# Antibody replacements against an S1 RNA-binding domain-containing protein

The starting design is an antibody Fv that lays its VH CDR3 loop across the strands of the target, an S1 RNA-binding domain-containing protein (possibly just one domain of it). Every structure and outcome here is computed, and none rests on a measurement.

Target: MSIAKGQIVEGVVTGITNFGAFIELPGGITGLVHISEVADTYVKDVNDFLKDRDKVKVKVINIDDKGKIGLSIRQAKVKPKKPDISFEDKLSKFIKDSEEKLAFLKKNTEQKRRRNSRS

Starting design: VH: EVQLVESGGGLVQPGGSLRLSCAASGFTFTDSEMHWVRQAPGKGLEWVASINPYNGRTSYADSVKGRFTISADTSKNTAYLQMNSLRAEDTAVYYCARGSFDTSNKYFVDQAIDYWGQGTLVTVSS VL: DIQMTQSPSSLSASVGDRVTITCRASQSIGYDLAWYQQKPGKAPKLLIYSADTLQSGVPSRFSGSRSGTDFTLTISSLQPEDFATYYCQQDNISSPPLTFGQGTKVEIK

Computed backbone of the complex, before any changes:
Amino acid sequence: MSIAKGQIVEGVVTGITNFGAFIELPGGITGLVHISEVADTYVKDVNDFLKDRDKVKVKVINIDDKGKIGLSIRQAKVKPKKPDISFEDKLSKFIKDSEEKLAFLKKNTEQKRRRNSRS
Amino acid sequence: EVQLVESGGGLVQPGGSLRLSCAASGFTFTDSEMHWVRQAPGKGLEWVASINPYNGRTSYADSVKGRFTISADTSKNTAYLQMNSLRAEDTAVYYCARGSFDTSNKYFVDQAIDYWGQGTLVTVSS
Amino acid sequence: DIQMTQSPSSLSASVGDRVTITCRASQSIGYDLAWYQQKPGKAPKLLIYSADTLQSGVPSRFSGSRSGTDFTLTISSLQPEDFATYYCQQDNISSPPLTFGQGTKVEIK
Repeated sequence: MSIAKGQIVEGVVTGITNFGAFIELPGGITGLVHISEVADTYVKDVNDFLKDRDKVKVKVINIDDKGKIGLSIRQAKVKPKKPDISFEDKLSKFIKDSEEKLAFLKKNTEQKRRRNSRS
Repeated sequence: EVQLVESGGGLVQPGGSLRLSCAASGFTFTDSEMHWVRQAPGKGLEWVASINPYNGRTSYADSVKGRFTISADTSKNTAYLQMNSLRAEDTAVYYCARGSFDTSNKYFVDQAIDYWGQGTLVTVSS
Repeated sequence: DIQMTQSPSSLSASVGDRVTITCRASQSIGYDLAWYQQKPGKAPKLLIYSADTLQSGVPSRFSGSRSGTDFTLTISSLQPEDFATYYCQQDNISSPPLTFGQGTKVEIK
């Protein structure tokens, strides 16, 4: 079984370092997920995203002349179905803004009725 | 100038315990992996245990699993090998060694066990 | 577990000879192979890593090569200071055990 650039496979985390994670692939071949390829967000510490023996989907993004394998967890993911700003997000913002306005009005009313003075 | 200095070897009876230390200097301890490798008198090299000080991950040879514990103290740049339930066949010179990485290429890494201490002798004898 | 089989177990050669030591892995290990030199009473010294990459400070008469699961250490012109025992090792930290070959003792006549 050969490993080819662009292929997505499941592997197992076998080592974590400050520069990335080692992943064992089917057939006993080890590749590297560089820290920049762990997630879509900035990753400061690989330990925050991966643990030893985690099963992860990885994409083969590079193969060198010695057969060393460059991998990506980030590129193996299906793009999220969530839209940029969804109707739900817009509605949630609208509801939140309305609740804040209502809370502000209620706070002013409660301050007048309640005299909370203790020193 | 990388230095690795083992200590804690000695004479011990079967069933006894020893703790070996490997004091490291001259490099960033958490960028490396640390290894213990032993050599019985007149015999070849045998890998014993490894630790990654960055995340504390360990691995052990089957011959020592359950009896030996590798650990690291990053505040002291020191790796340890706690050896319990010692047997005569554990008699050896114990070396600590540094595993280093060349990370200049984003996609690939080269690795090497490039520095070794001078070893400490453990003798397990009645 | 990966077995590393070195041959020969020992050899004798003259100064200036080309010396070849072989190491066979029981399964594919890619280029994750190192060669060490050990002199009596001394710690091992890294010669070659990644199967064919010469460690800094090691004389250029030493070289390594790979063909499948067969690995070779070559000393192109044996020197008196090359009397030592040589070991190969599978050194992939992510795939323990990090198995050594049994060693090859090189004696200079």

Numbering is sequential along each chain. Antibody residues are marked VH or VL; unmarked residues belong to the target.

VH F101, VH T103 and VH V109 share a hydrophobic patch made of F19, F22 and L32. VH Y107 and VH F108 rest on the strands around N62 and I69, VH K106 lies against H34, and VH D110 forms a salt bridge with K68. VH CDR2 meets the surface around I16, D45 and D52, while VL mainly engages K66. This design begins as the current lead, on which each mutant is built and against which it is judged.

1. Q: Can VH N52V+F101L+Y107S+D110E be regarded as beneficial for engaging the target? A: No, it is predicted to be detrimental. In the lead, VH N52 hydrogen-bonds to the I16 backbone, VH F101 covers F19 and F22, and VH Y107 lies on I61 and N62. The mutant gives up that amide and both rings, and lengthens the acid that pairs with K68. It cannot be placed reliably on the target, so any of these changes may be responsible.

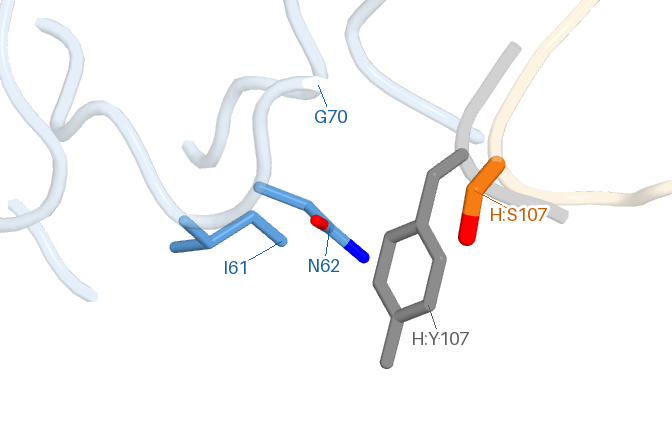
VH Y107S overlaid on the lead's pose, with the old side chain gray, the new one orange, and target I61, N62 and G70 blue. Throughout, dashed lines are the polar contacts of just the one model drawn; the text goes by what most predictions agree on, which may be fewer bonds.

2. Q: Would VH Y54N+N55F+Y107S with VL Y31W tighten or loosen the grip on the target? A: Loosen it, by prediction. VH Y54 spreads over I16, T17 and N18 while hydrogen-bonding to D45, a span asparagine is unlikely to match. VH Y107 again loses its ring, and bulk is added at VH N55, which only grazes the target, and at VL Y31 beside K66. The new contacts are uncertain, but lost aromatic packing is a plausible cause.

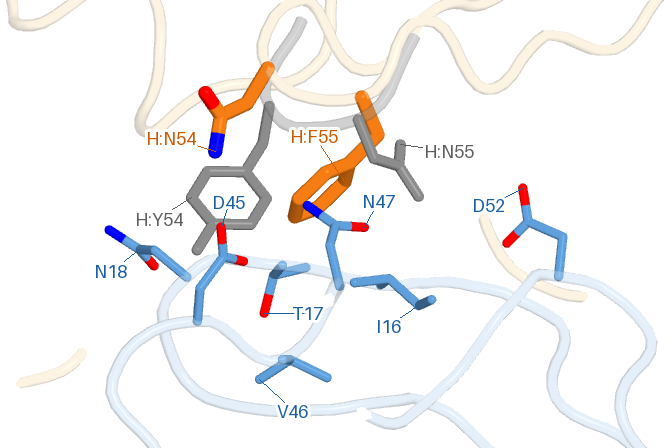
VH Y54N+N55F overlaid on the lead's pose, near target I16, T17, N18, D45 and D52.

3. Q: Which tag fits VL Y31D+S94A: better, worse or tie? A: Worse, by a large predicted margin. VL Y31 leans on K66, whereas VL S94 only brushes T14 and F22. Aspartate might seem a natural partner for lysine, but it offers little surface to the lysine's hydrocarbon stem. That explanation is tentative, since no dependable pose emerges and the serine changes too.

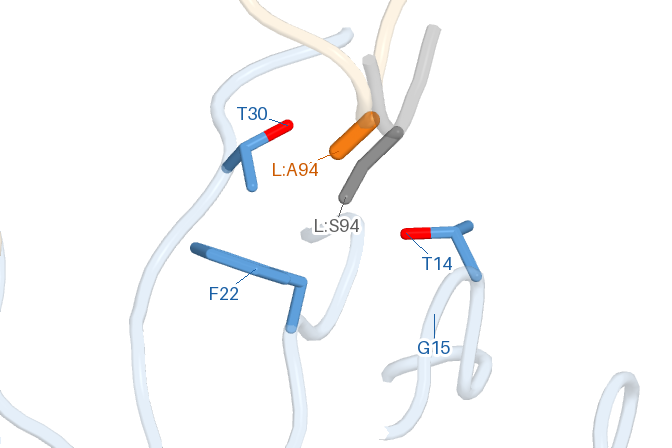
VL S94A with target T14, G15, F22 and T30.

4. Q: Can VH D31Y+N55M+K106S+Y107V be considered helpful to binding? A: No, it is predicted to be strongly detrimental. The replacements affect the hydrogen bond from VH D31 to N18, the light contacts of VH N55, and the packing of VH K106 on H34 and VH Y107 on I61 and N62. Shortening two neighbouring loop residues may leave this surface uncovered, though the mutant's placement is unresolved.

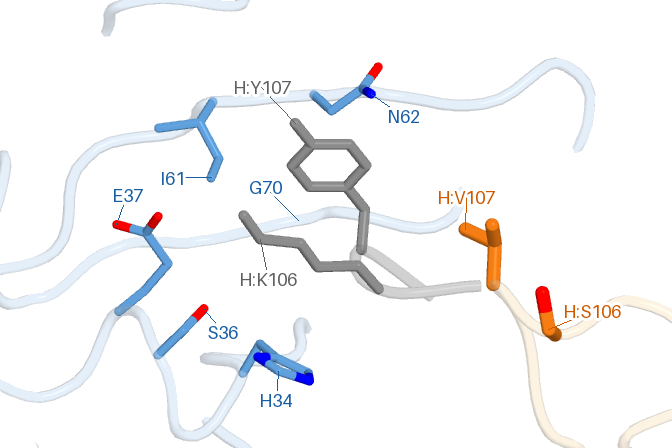
VH K106S+Y107V overlaid on the lead's pose, near target H34, E37, I61 and N62.

5. Q: Would VH R57G with VL S95T tighten or loosen the grip? A: Neither, likely; the prediction is about level. VH R57 hydrogen-bonds to the T14 backbone and forms a salt bridge with D52. Glycine keeps neither link, VL position 95 makes no lasting contact before or after, and the pose shifts. The contacts do not explain why the loss costs so little. The starting design remains the current lead.

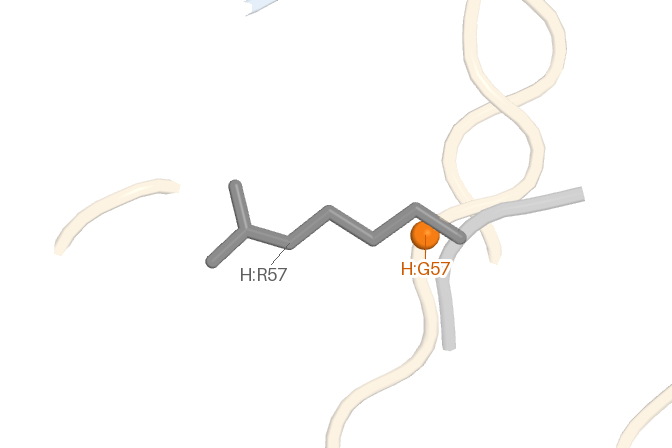
VH R57G with the old binder overlaid on the new pose and no target residue near enough to draw.

6. Q: Is VH N52S+Y54H with VL D52Y+N92L better, worse or a tie? A: Worse, as modelled. Smaller side chains replace VH N52 and VH Y54, which bond to the I16 backbone and D45 respectively. VL D52 loses the charge behind its salt bridge with K66, while VL N92 has only a glancing contact with T30 to lose. Several polar links are thus at risk, but without a trustworthy pose none can be singled out.

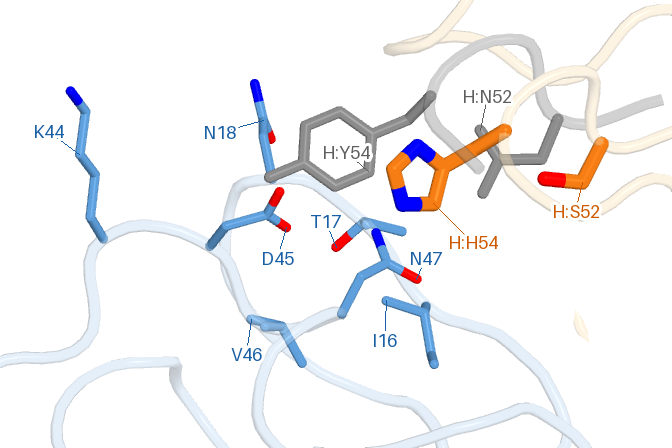
VH N52S+Y54H with target I16, T17, N18 and D45.

7. Q: Can VH K106A with VL S94D be regarded as beneficial? A: No, the computed effect is detrimental. Alanine is probably too short to reach across H34 as VH K106 does, and VL S94D puts a charge near T14 and the hydrophobic F22. Either could hurt, and how this mutant sits is unclear.

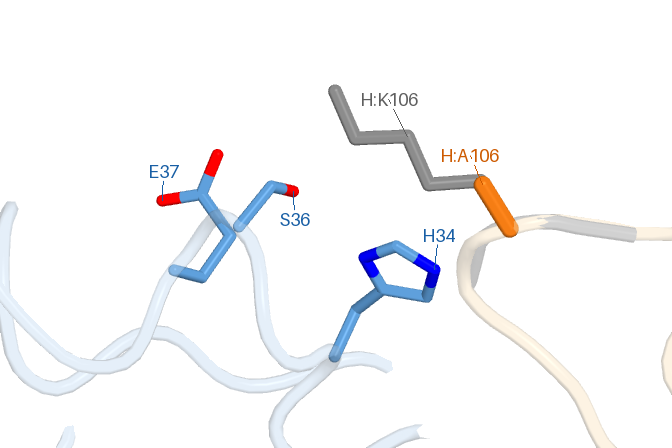
VH K106A with target H34, S36 and E37.

8. Q: Would VH K106Y with VL P96L tighten or loosen the hold on the target? A: Tighten it, according to the prediction. Where lysine packs only against H34, VH Y106 covers H34, S36 and E37 and hydrogen-bonds to E37. A broad ring with a polar tip appears to suit this partly polar surface. Elsewhere, VH N55 gains a hydrogen bond to D52. VL position 96 has no stable contact in either form, so tyrosine is the likelier contributor, although it is not tested alone. Both replacements pass into the current lead.

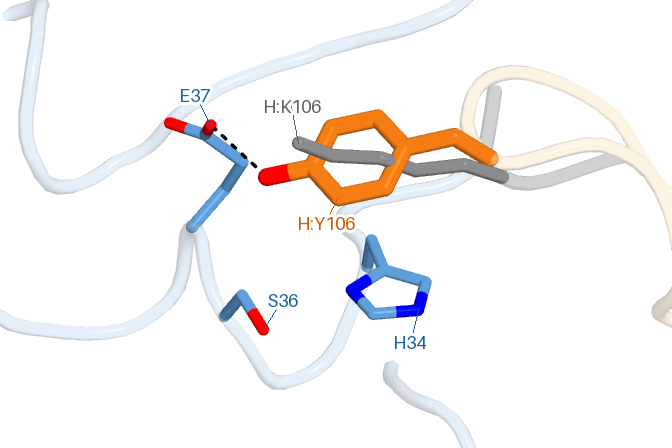
VH K106Y with target H34, S36 and E37.

9. Q: Which tag fits VH Y54H+N55R+R57N+T103R: better, worse or tie? A: Worse, and greatly so in the prediction. In the lead, VH Y54 bonds to D45, VH N55 and VH R57 both engage D52, and VH T103 sits on F19. The mutant remodels that polar network and brings a long, charged side chain to the hydrophobic patch. Both changes could be disruptive, but no reliable pose is available to show it.

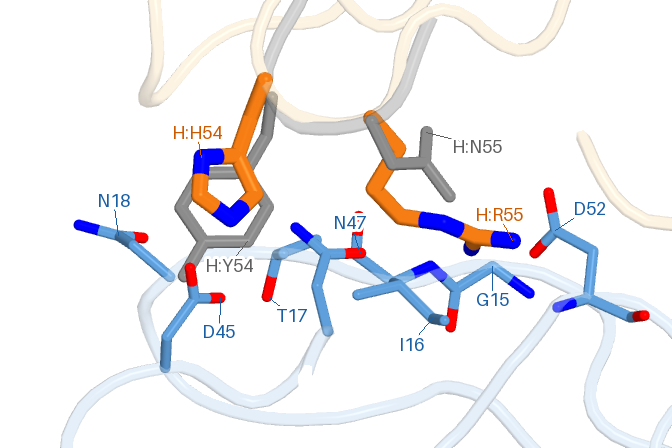
VH Y54H+N55R overlaid on the lead's pose, near target I16, N18, D45 and D52.

10. Q: Can VL D32Y+N92T+I93L+S95H be regarded as beneficial for engagement? A: Yes, it is predicted to be beneficial. None of these positions holds the target steadily in the lead. Now the pose shifts: VL L93 settles on F22 and T30, VL H95 rests on T14, and VL Y32 skims T30 and K68, while VL T92 stays clear. VH V109 loses its backbone hydrogen bond to K68, but the wider VL footprint seems to outweigh that. All four replacements are carried forward.

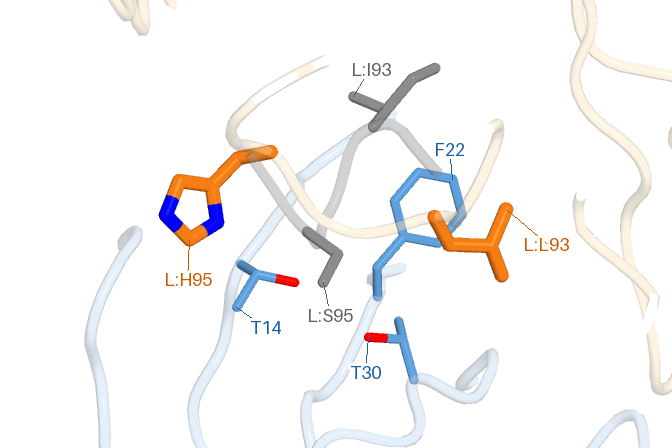
VL I93L+S95H with target T14, F22 and T30, the old binder overlaid on the new pose.

11. Q: Would VH F101W with VL Y31D tighten or loosen the grip? A: Loosen it sharply, as computed. VH W101 meets T17, F19 and F22 as phenylalanine does, and VL D31 still touches K66. The pose shifts, and VL S50 even gains a hydrogen bond to K68, so the contacts do not account for the drop. VL Y31D also appears in the much poorer mutant 3, which makes it a suspect without clearing the tryptophan.

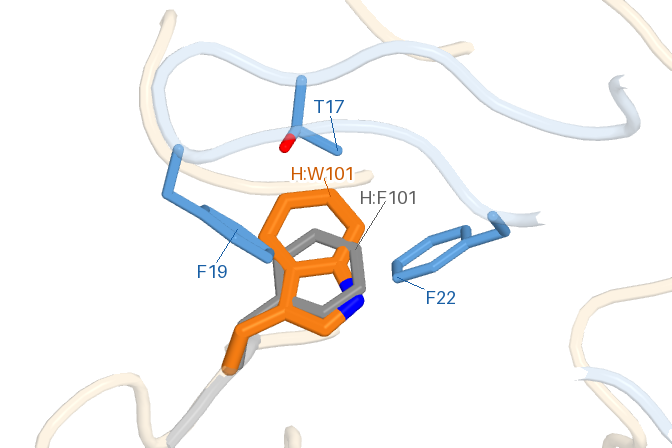
VH F101W with target T17, F19 and F22.

12. Q: Is VH Y107R+V109L better, worse or a tie? A: Worse, with a large predicted loss. A flexible cation replaces the ring of VH Y107 on I61 and N62, and a longer side chain replaces VH V109 among F19, F22 and L32. The resulting arrangement is uncertain. Arginine may pack less well, or leucine may crowd a site that valine already fills.

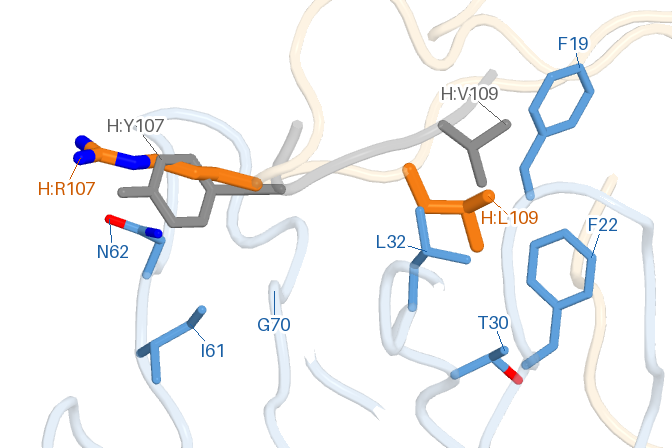
VH Y107R+V109L with target F19, F22, L32, I61 and N62.

13. Q: Can VH N52D+D102S+Y106P with VL I29F be considered beneficial? A: No, it is expected to be highly detrimental. Proline removes the ring and hydroxyl that VH Y106 presents to H34, S36 and E37, and may distort the loop. Aspartate lacks the hydrogen-bond donor that VH N52 can offer the I16 backbone. VH D102 and VL I29 have no persistent target contacts but could shape their loops. With the pose unresolved, these remain inferences.

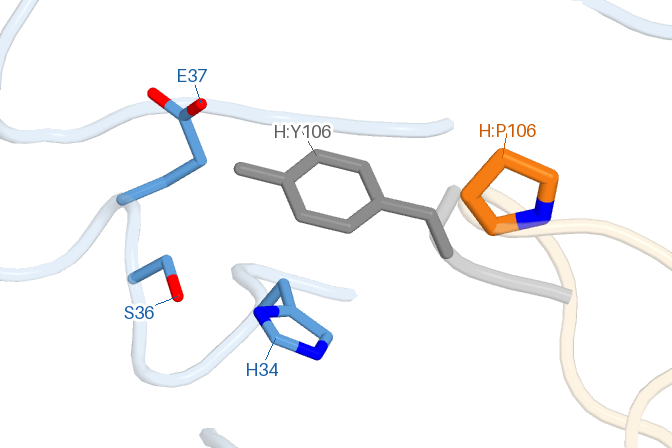
VH Y106P overlaid on the lead's pose, near target H34, S36 and E37.

14. Q: Would VH N52Y+F101M tighten or loosen the hold? A: Loosen it greatly, by prediction. Tyrosine may be too bulky where the compact VH N52 bonds to the I16 backbone, and methionine lacks the flat face that VH F101 turns toward T17, F19 and F22. The model finds no convincing placement, and the two effects cannot be separated.

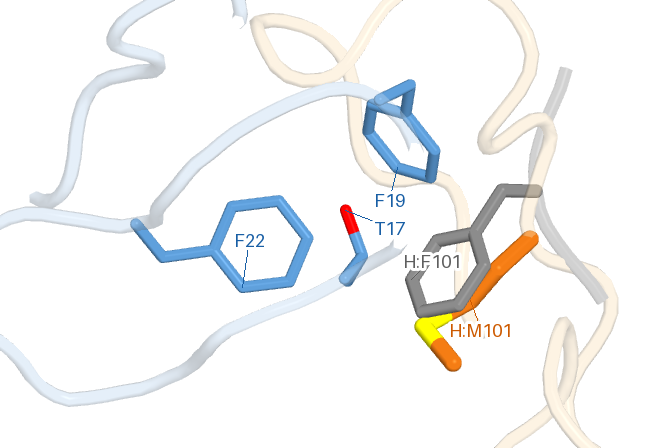
VH F101M overlaid on the lead's pose, near target T17, F19 and F22.

15. Q: Which tag fits VH S32D with VL L96T: better, worse or tie? A: Better, as predicted. Neither position has a steady contact beforehand; afterwards VH D32 just reaches N116 and VL T96 still has none. The gains lie elsewhere: VL Y32 hydrogen-bonds to the T30 backbone, and the backbones of VL T92 and VL L93 bond to T30 and T14 respectively. The pair may act indirectly by letting the VL loops settle. Both replacements are kept.

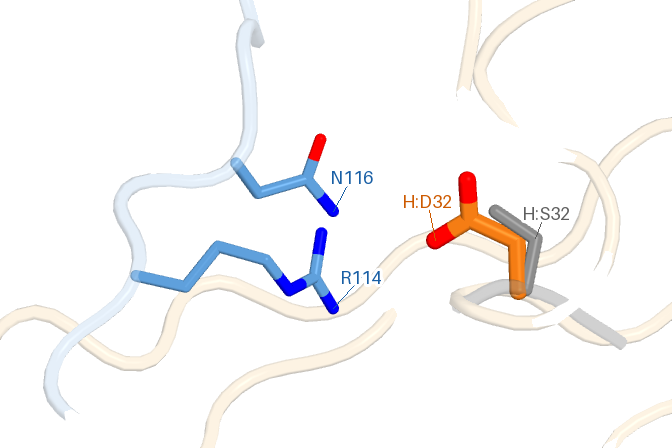
VH S32D with target R114 and N116, the old binder overlaid on the new pose.

Mutant 15 is the best design overall and is predicted to be far better than the start. Relative to the start, it carries VH S32D+K106Y and VL D32Y+N92T+I93L+S95H+P96T.

Final design: VH: EVQLVESGGGLVQPGGSLRLSCAASGFTFTDDEMHWVRQAPGKGLEWVASINPYNGRTSYADSVKGRFTISADTSKNTAYLQMNSLRAEDTAVYYCARGSFDTSNYYFVDQAIDYWGQGTLVTVSS VL: DIQMTQSPSSLSASVGDRVTITCRASQSIGYYLAWYQQKPGKAPKLLIYSADTLQSGVPSRFSGSRSGTDFTLTISSLQPEDFATYYCQQDTLSHTPLTFGQGTKVEIK

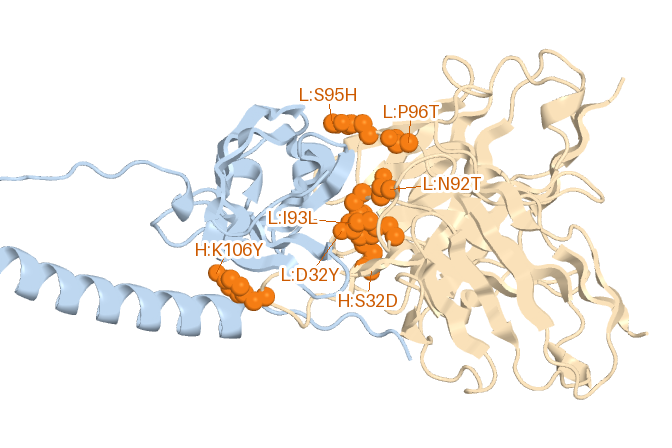
The final complex, with the target pale blue, the binder pale orange and side chains that differ from the start as orange spheres.

For this target, the predictions favor a hydrophobic centre: VH F101, VH T103 and VH V109 over the F19, F22 and L32 patch, extended by VL L93. They favor aromatic side chains around it, with VH Y106 at H34 and E37, VH Y107 at I61 and N62, VH Y54 beside I16 and D45, and VL Y31 against K66. VH F108 also packs broadly, though it is never varied.

Polar partners complete the favored interface: VH N52 for the I16 backbone, VH D31 for N18, VH N55 for D52, and the acids VH D110 and VL D52 for K68 and K66. VL Y32, VL T92 and VL H95 extend the contact to T30, T14 and R53. The VH R57 salt bridge appears dispensable, at least in the starting design.

The predictions disfavor mutants that strip away the contacting rings, replace VH N52, shorten VH position 106, or enlarge VH F101 or VH V109. Every mutant combines replacements, so these preferences are firmer for the combinations than for any single residue.